# Reading a minibinder interface on RsfS

The binder covers a surface of ribosomal silencing factor RsfS, from the Bacteroidota/Chlorobiota group, where strands meet short helical stretches and loops. Aromatic and aliphatic side chains lie there among charged ones.

Target sequence: MTQSELPSIPQRSGSEKRATNNPSTALAASAMDAALDKKARDVVVMDLRGISGVADFFVLCTGDSDVQIKAIAESVRGDIRSKYKEKPWHVEGLDHLQWVLLDYVDVVVHVFAEGRRSFYELERLWGDAEIGTVSSEGSSADIPFLQSPAARAVRHGD

The starting design is an 84-residue minibinder that meets this surface with helices 1 and 3.

Starting sequence: RISKFLRYLLLFIEFAVRRIKRIVEEEEEDDDDDDDSSFKSSKLLKAFIIAFIYLFKFFNNPKNDPGYFYYFEQFQSAIKKLNQ

Predicted complex (target, then binder):
Amino acid sequence: MTQSELPSIPQRSGSEKRATNNPSTALAASAMDAALDKKARDVVVMDLRGISGVADFFVLCTGDSDVQIKAIAESVRGDIRSKYKEKPWHVEGLDHLQWVLLDYVDVVVHVFAEGRRSFYELERLWGDAEIGTVSSEGSSADIPFLQSPAARAVRHGD
Amino acid sequence: RISKFLRYLLLFIEFAVRRIKRIVEEEEEDDDDDDDSSFKSSKLLKAFIIAFIYLFKFFNNPKNDPGYFYYFEQFQSAIKKLNQ
């Protein structure tokens, strides 16, 4: 379908003007690993490039308690701040700890309580996205499309 | 620079469209056709009306009060009730 050849207005191509800006794959990988450090369950990354104009990736994970959900969110924020010196552009949900959103513009991190994870079913709604899943024993390194965005684009042409 | 309002309005629109698409897919997966097709069309029409109502409310509350999650949750709750 060629209507998207000049759609276009995903803000993504212009974001490079943040000069030493870290690639969105690096932010997504860091978020996944930081969540795993706090034993988040069902850690998933969704590749939204080409199917959504609002972000490059969603990172989803689940915590089993308010305390763990807060710990996961703080781990993600701390890790990205320490490694990449970036703060979330917007944060929502910290007052209730049922659905915490950490919005880094190119990457949106969702930390859910179990009931809210199943209530919203985001990965089913974006079922056309390529999804990477990592086990508690793995890491973001297991996710091919986070390692080589250019290689993924070539592969997509299959 | 895109505003927070526009960003989350666009996300809400995409969420709503995909939720309605899910309803259609679930009805197509039903192997029992005893239900009246007009009943299934009515559920789809109700879902569309619910999406329009909350999109309109979202658009008319650009100050982000009471927060962006409110509209996602209210829409999703209303959609879930269609299966009752």
């Amino acid at each position: 379908m060629t209507q998207s050849e000049l759609p276009s207005i995903p803000q993504r191509s212009g974001s490079e003007k943040r000069a030493t800006n870290n690639p969105s794959t690096a932010l997504a990988a860091s978020a996944m690993d930081a969540a795993l450090d706090k034993k988040a369950r069902d850690v998933v990354v969704m590749d939204l490039r080409g199917i959504s104009g609002v972000a490059d990736f969603f990172v989803l994970c689940t915590g089993d308690s308010d305390v763990q959900i807060k710990a996961i969110a703080e781990s993600v924020r701390g890790d990205i701040r320490s490694k990449y010196k970036e703060k979330p552009w917007h944060v929502e949900g910290l007052d209730h700890l049922q659905w915490v959103l950490l919005d880094y513009v190119d990457v949106v991190v969702h930390v859910f309580a179990e009931g809210r994870r199943s209530f919203y079913e985001l990965e089913r709604l974006w079922g056309d996205a390529e999804i990477g899943t990592v086990s508690s024993e793995g890491s973001s390194a297991d996710i091919p499309f986070l390692q080589s965005p250019a290689a993924r684009a070539v592969r997509h042409g299959d | 620079r895109i505003s927070k309002f526009l960003r989350y309005l666009l996300l809400f629109i995409e969420f709503a469209v995909r939720r309605i698409k899910r309803i259609v897919e679930e009805e197509e997966e039903d192997d029992d056709d005893d239900d009246d097709s007009s009943f299934k069309s009515s559920k789809l029409l109700k879902a569309f009306i619910i999406a329009f109502i909350y999109l309109f409310k979202f658009f008319n509350n650009p100050k982000n009060d009471p927060g962006y999650f409110y509209y996602f949750e209210q829409f999703q709750s209303a959609i879930k009730k269609l299966n009752q």

All structures and binding outcomes here are computed predictions, and none comes from an experiment. Each trial makes one binder mutation in the reference, the best design so far.

## Along helix 1

Trial 1. The binder's Arg22 sits near the target's Arg124, which is also positively charged. Which direction does predicted binding move with R22Y?

Result: Sharply downward. The variant has no reliable predicted placement on the target. Removing a like charge might seem helpful, and the contacts do not explain the loss.

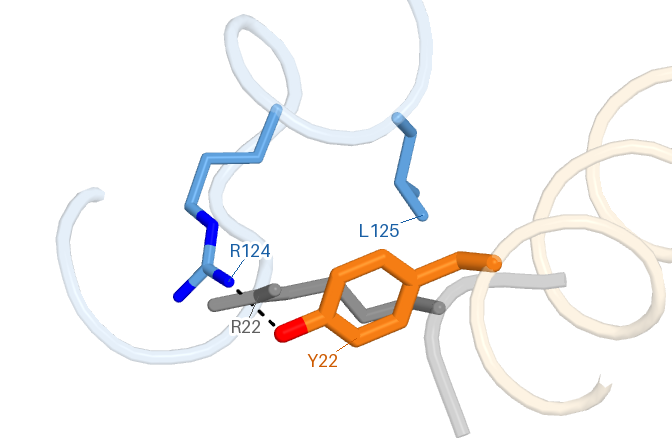
R22Y beside target Arg124 and Leu125, with the old side chain gray, the new one orange and target residues blue. In every panel, a dashed line is a polar contact in that particular model; the description keeps to bonds found in a majority of the models.

Trial 2. The binder's Leu11 rests against the target's Trp126. True or false: L11F weakens predicted binding.

Result: False, it becomes stronger, and L11F joins the reference. Phe11 keeps the Trp126 contact and reaches the target's Val54, Phe58 and His110, suggesting that the ring fills a hydrophobic hollow more fully. Elsewhere, binder Arg18 gains a hydrogen bond to the backbone of target Ile51, while binder Arg19 loses one to that of target Tyr120.

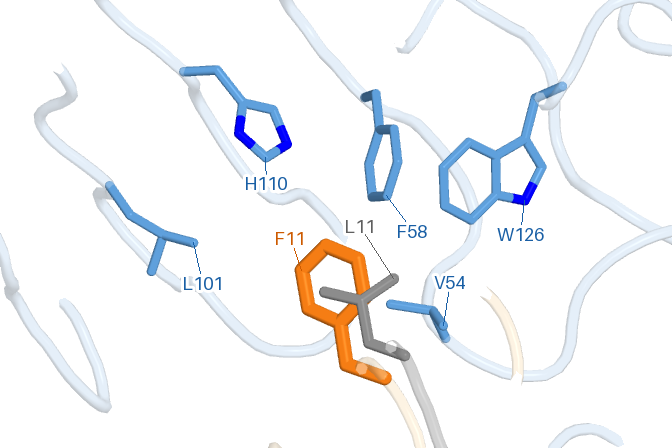
L11F among target Val54, Phe58, Leu101, His110 and Trp126.

## Helix 3 and the loop before it

Trial 3. In binder helix 3, Phe69 makes a backbone hydrogen bond to the target's Glu92 and lies against Glu92, Trp99 and Leu101. What is the expected binding outcome of F69Y?

Result: Probably much diminished binding. No bound arrangement is predicted with confidence. The added hydroxyl may be awkward beside these nonpolar groups, but there are no contacts to confirm this.

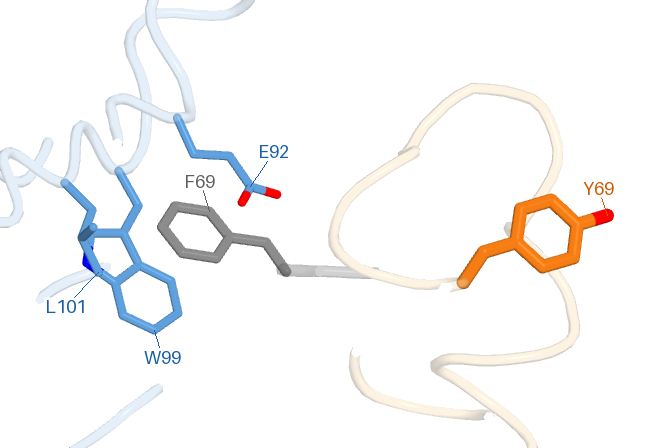
F69Y laid onto the earlier pose, with target Glu92, Trp99 and Leu101.

Trial 4. Pro66, in the binder loop before helix 3, has no steady contact with the target. Which way does predicted binding move with P66N?

Result: Upward, and P66N is carried forward. Asn66 only grazes the target's Glu92, too little to explain the gain. Replacing the rigid proline may let the loop position helix 3 more favorably.

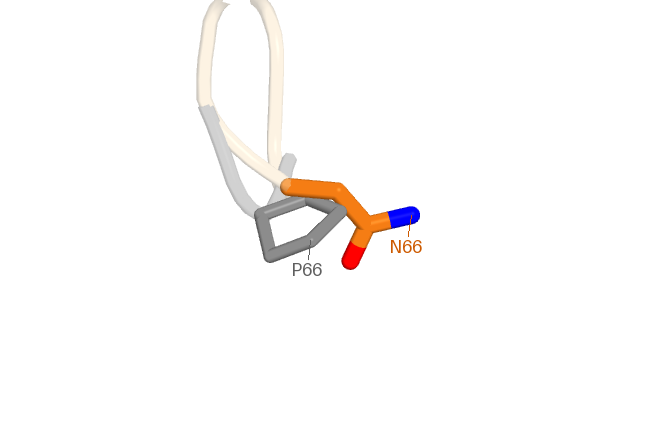
P66N, with no target residue close enough to be drawn.

Trial 5. The binder's neighboring Gly67 just brushes the target's Glu92. True or false: G67I weakens predicted binding.

Result: True, it becomes weaker. Ile67 makes the same marginal contact. A branched side chain may restrict a turn that glycine adopts easily.

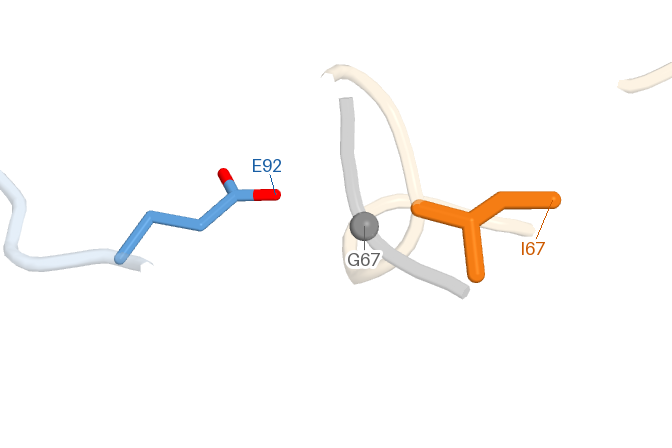
G67I near target Glu92.

## The target's loops and strand face

Trial 6. Arg18, in binder helix 1, hydrogen-bonds to the backbones of target Ile51 and Leu125, lies along Leu125 and Trp126, and forms a salt bridge with Asp128. What is the expected binding outcome of R18F?

Result: Probably a large loss of binding. The prediction finds no dependable pose. A phenyl ring can supply neither the hydrogen bonds nor the charge, which likely accounts for the drop.

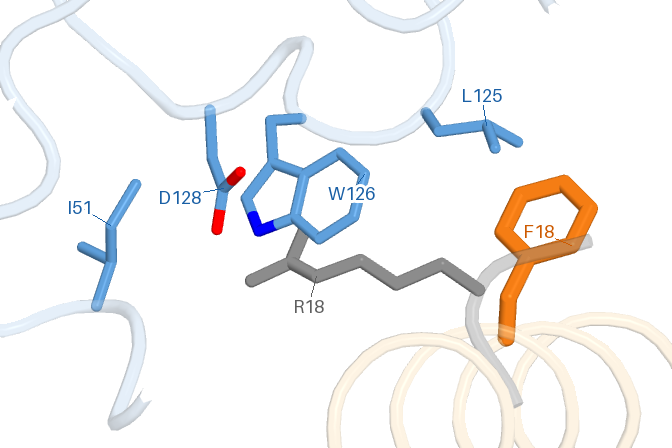
R18F laid onto the earlier pose, with target Ile51, Leu125, Trp126 and Asp128.

Trial 7. With Asn66 now in the binder, Phe69 still contacts the target's Glu92, Trp99 and Leu101. Which direction does predicted binding move with F69Y this time?

Result: Nowhere; it stays about flat, and the reference keeps Phe69. Tyr69 retains the backbone hydrogen bond and touches target Glu92, Gly93 and Trp99, but no longer Leu101. Only P66N separates this variant from that of trial 3, so tolerance of tyrosine may depend on the nearby loop.

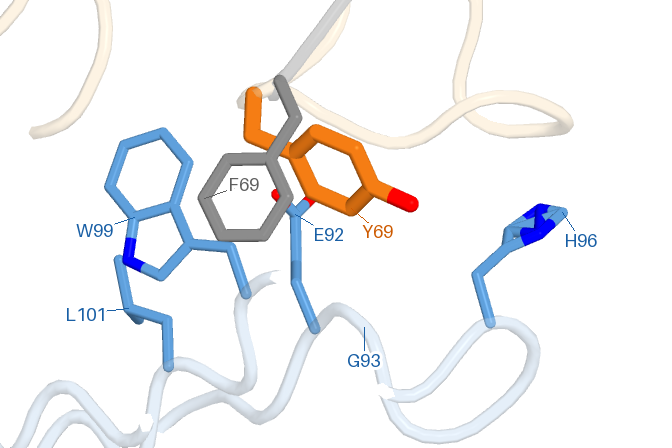
F69Y with target Glu92, Gly93, His96, Trp99 and Leu101.

Trial 8. Arg7, in binder helix 1, forms a salt bridge with target Asp103, leans on Trp89 and hydrogen-bonds to the backbones of Val54 and Val105. True or false: R7L weakens predicted binding.

Result: True, it becomes far weaker. The binder's placement is now uncertain. This site offers an acid and backbone oxygens, and leucine probably fails because it can pair with neither.

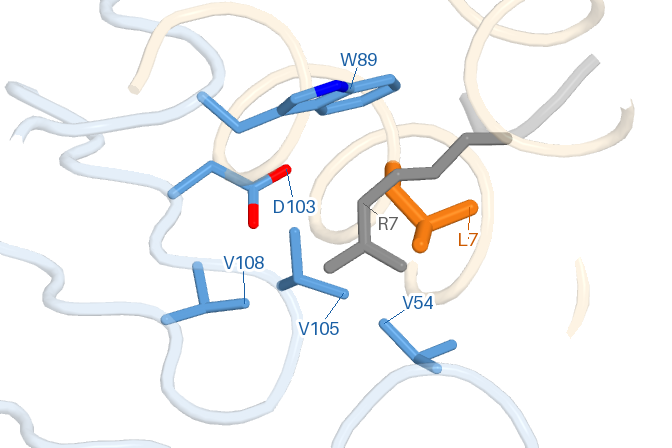
R7L laid onto the earlier pose, with target Val54, Trp89, Asp103 and Val105.

## Around the target's Tyr120 and Trp126

Trial 9. The binder's Arg22 now makes only glancing contact with target Arg124 and Leu125. What is the expected binding outcome of R22M?

Result: Probably unchanged binding, so Arg22 stays. Met22 settles against both residues without evident benefit. Together with R22Y, this suggests that the neighboring positive charges cost little.

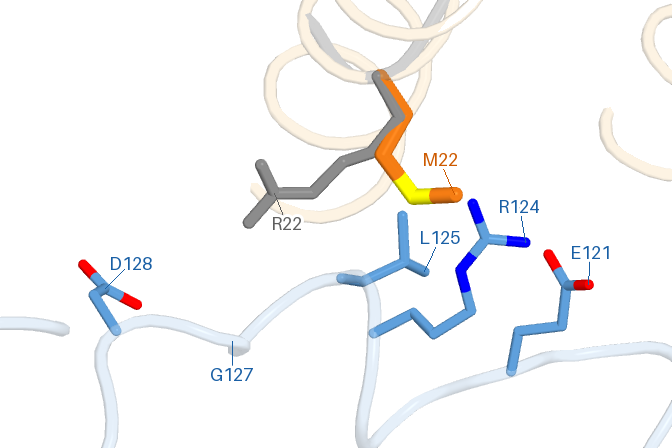
R22M with target Glu121, Arg124, Leu125 and Asp128.

Trial 10. Glu14, in binder helix 1, hydrogen-bonds to target Ser52 and Trp126 and also touches Val54. Which way does predicted binding move with E14L?

Result: Steeply downward. No convincing complex emerges. Although the surroundings are partly hydrophobic, the position seems to need the hydrogen bonds that leucine cannot make.

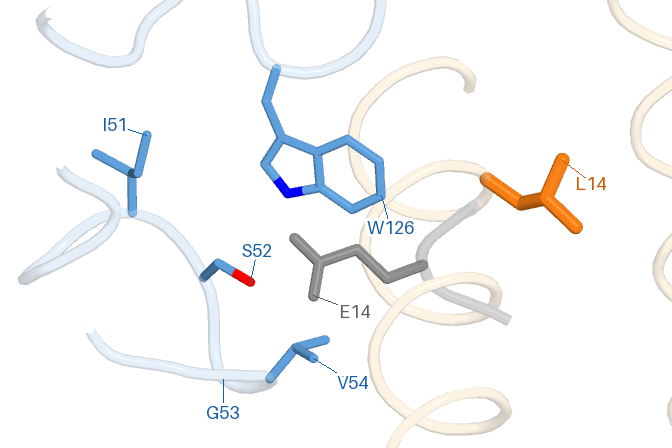
E14L laid onto the earlier pose, with target Ser52, Val54 and Trp126.

Trial 11. Glu73, in binder helix 3, forms a salt bridge with target Arg116. True or false: E73S weakens predicted binding.

Result: True, it weakens. Ser73 touches and hydrogen-bonds to target Tyr120, but the salt bridge is gone and binder Phe15 loses its own contact with Tyr120. The new bond apparently does not repay those losses.

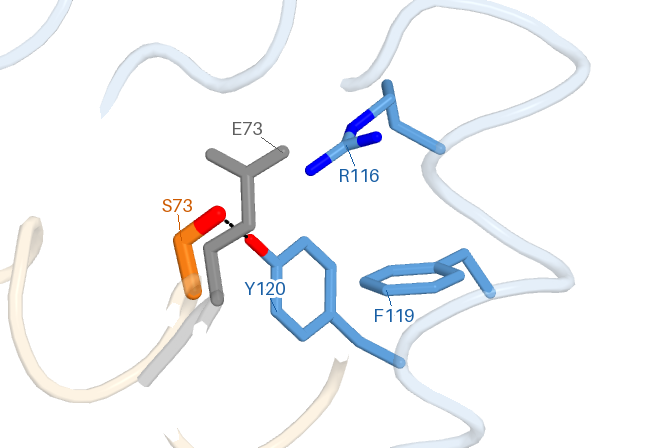
E73S with target Arg116, Phe119 and Tyr120.

## The hydrophobic center and its surroundings

Trial 12. The binder's Phe11 nestles against target Val54, Phe58 and Trp126. What is the expected binding outcome of F11Q?

Result: Probably greatly diminished binding. The variant cannot be placed with confidence. A polar amide is likely a poor substitute for a ring among these nonpolar side chains.

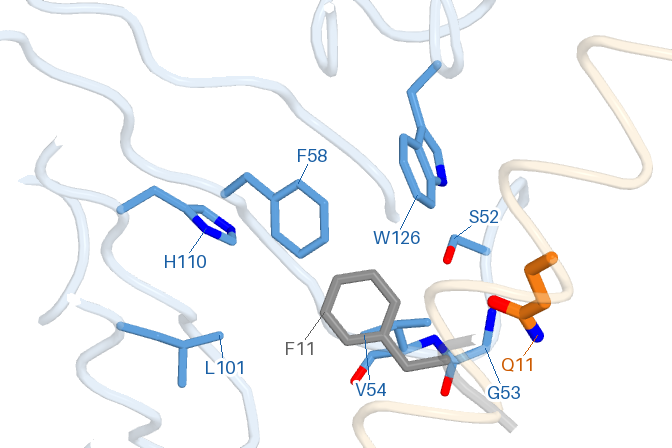
F11Q laid onto the earlier pose, with target Val54, Phe58, His110 and Trp126.

Trial 13. In the binder loop, Gly67 still lies just within reach of target Glu92. Which direction does predicted binding move with G67Y?

Result: Downward. For all its size, Tyr67 only skims Glu92. Two differently shaped side chains now fare worse than glycine, which suggests that the loop benefits from its smallness or flexibility.

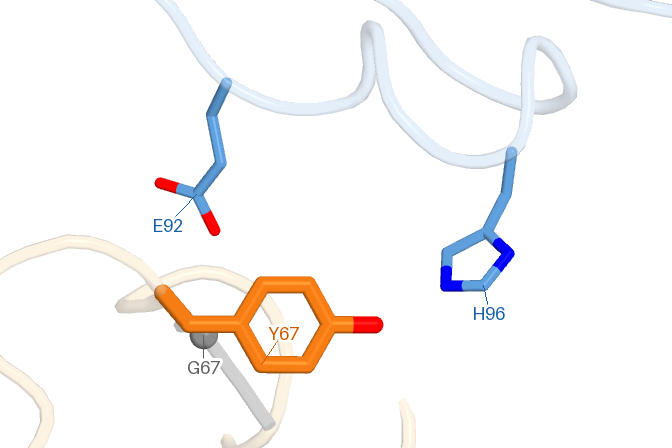
G67Y near target Glu92 and His96.

Trial 14. F11Y adds a hydroxyl to the binder ring that contacts target Val54, Phe58 and Trp126. True or false: this weakens predicted binding.

Result: True, it becomes weaker, though less so than with glutamine. Tyr11 keeps Val54 and Phe58 but loses Trp126. The ring may have to shift to accommodate its hydroxyl.

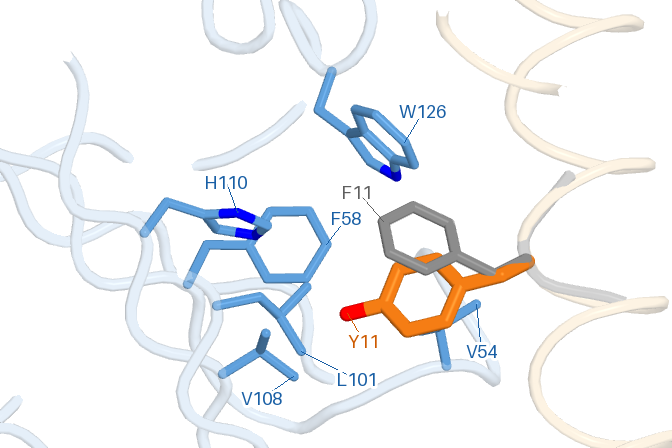
F11Y among target Val54, Phe58, His110 and Trp126.

Trial 15. The binder's Arg18 links target Ile51, Leu125, Trp126 and Asp128. What is the expected binding outcome of R18K, which keeps the positive charge?

Result: Probably much weaker binding. Lys18 still lies against Leu125 and Trp126, but both hydrogen bonds to the target backbone and the salt bridge disappear. Charge alone seems insufficient without arginine's reach and its several hydrogen-bond donors.

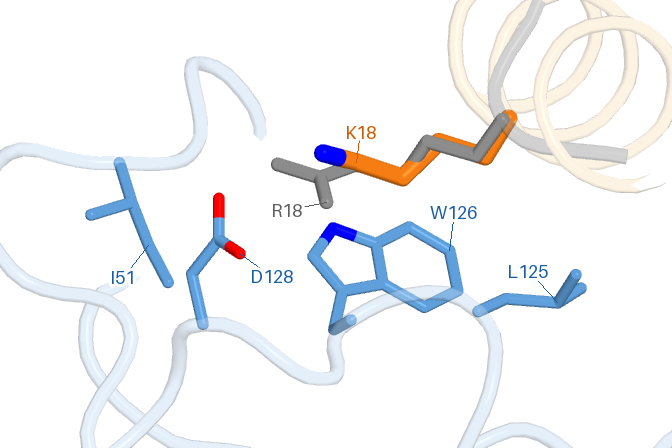
R18K with target Ile51, Leu125, Trp126 and Asp128.

Trial 16. R18Y puts a ring with a hydroxyl in place of the same binder arginine, which bonds to the target's backbone and Asp128. Which way does predicted binding move?

Result: Far downward. No trustworthy pose is found. As with phenylalanine and lysine, the likely cause is the loss of arginine's polar network, which one hydroxyl cannot rebuild.

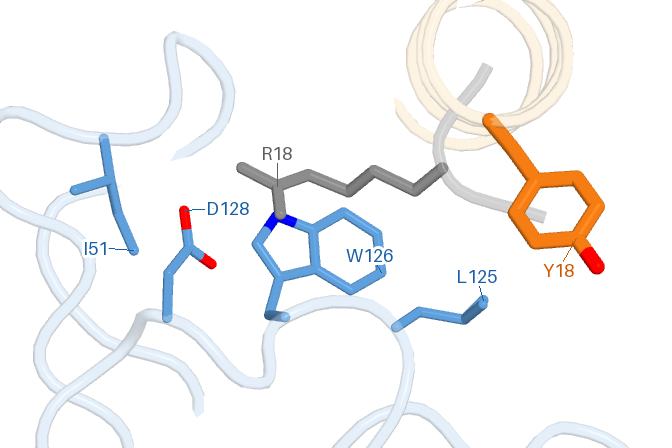
R18Y laid onto the earlier pose, with target Ile51, Leu125, Trp126 and Asp128.

## The Trp99 patch and the binder's N-terminus

Trial 17. The binder's Phe69 covers target Glu92, Trp99 and Leu101, with a backbone hydrogen bond to Glu92. True or false: F69L weakens predicted binding.

Result: False, it becomes stronger, and F69L enters the reference. Leu69 keeps the same partners and the hydrogen bond, so the contacts do not explain the gain. The smaller side chain may fit the strand surface more comfortably.

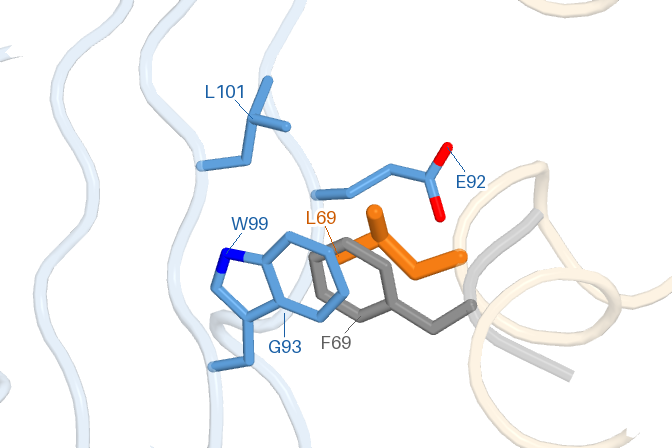
F69L with target Glu92, Gly93, Trp99 and Leu101.

Trial 18. The binder's Arg1 lightly touches the target's Ser15 and the target's own Arg18. What is the expected binding outcome of R1M?

Result: Probably unchanged binding, and Arg1 stays. Met1 has no lasting target contact, and binder Arg7 is no longer close to the like charge of target Arg12. Neither difference appears to matter much.

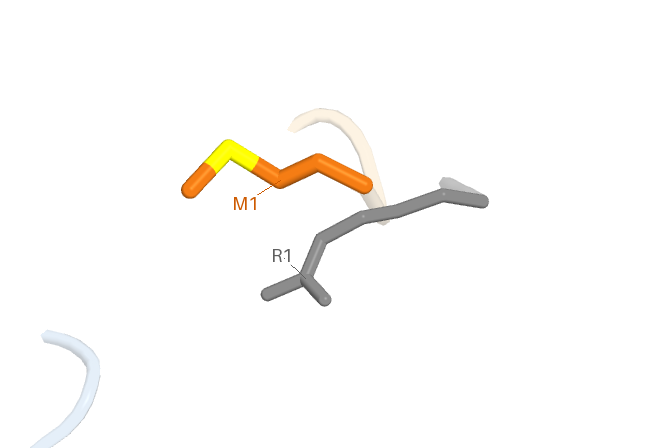
R1M with the old binder laid onto the new pose and no target residue close enough to be drawn.

## The whole interface

The best design carries L11F, P66N and F69L. Its predicted binding is far better than that of the start, and its interface is modelled with confidence.

Final sequence: RISKFLRYLLFFIEFAVRRIKRIVEEEEEDDDDDDDSSFKSSKLLKAFIIAFIYLFKFFNNPKNDNGYLYYFEQFQSAIKKLNQ

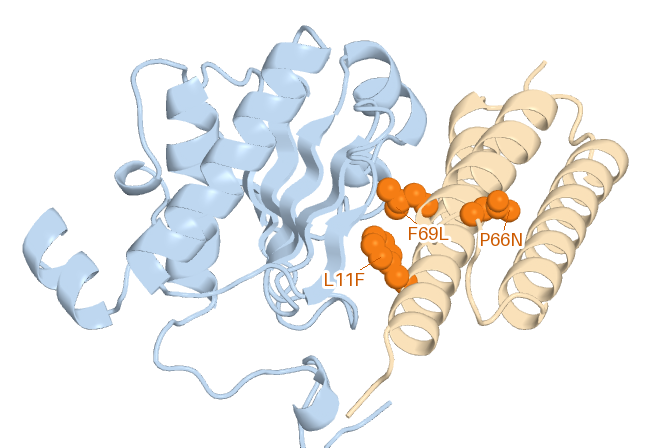
The final complex, with the target pale blue, the binder pale orange and side chains that differ from the start as orange spheres.

## What this surface wants

On binder helix 1, the predictions favor phenylalanine at position 11, against target Val54, Phe58 and Trp126, over leucine, tyrosine or glutamine. Around it they favor specific polar side chains: Arg7 for target Asp103 and nearby backbone, Glu14 for target Ser52 and Trp126, and Arg18 for target Asp128 and the backbones of Ile51 and Leu125.

On helix 3 and its loop, they favor a compact hydrophobic Leu69 against target Trp99 and Leu101, an acidic Glu73 opposite target Arg116, asparagine over proline at 66, and glycine at 67. The binder's Lys4, Tyr8, Phe15, Tyr68, Gln76 and Lys80 also line the interface, but no trial tests them.

Methionine at the peripheral positions 1 and 22 brings no predicted gain. The predictions argue against tyrosine at 22, bulk at 67, lysine as a stand-in for Arg18, and trading the polar contacts of binder positions 7, 14 and 18 for hydrophobic side chains.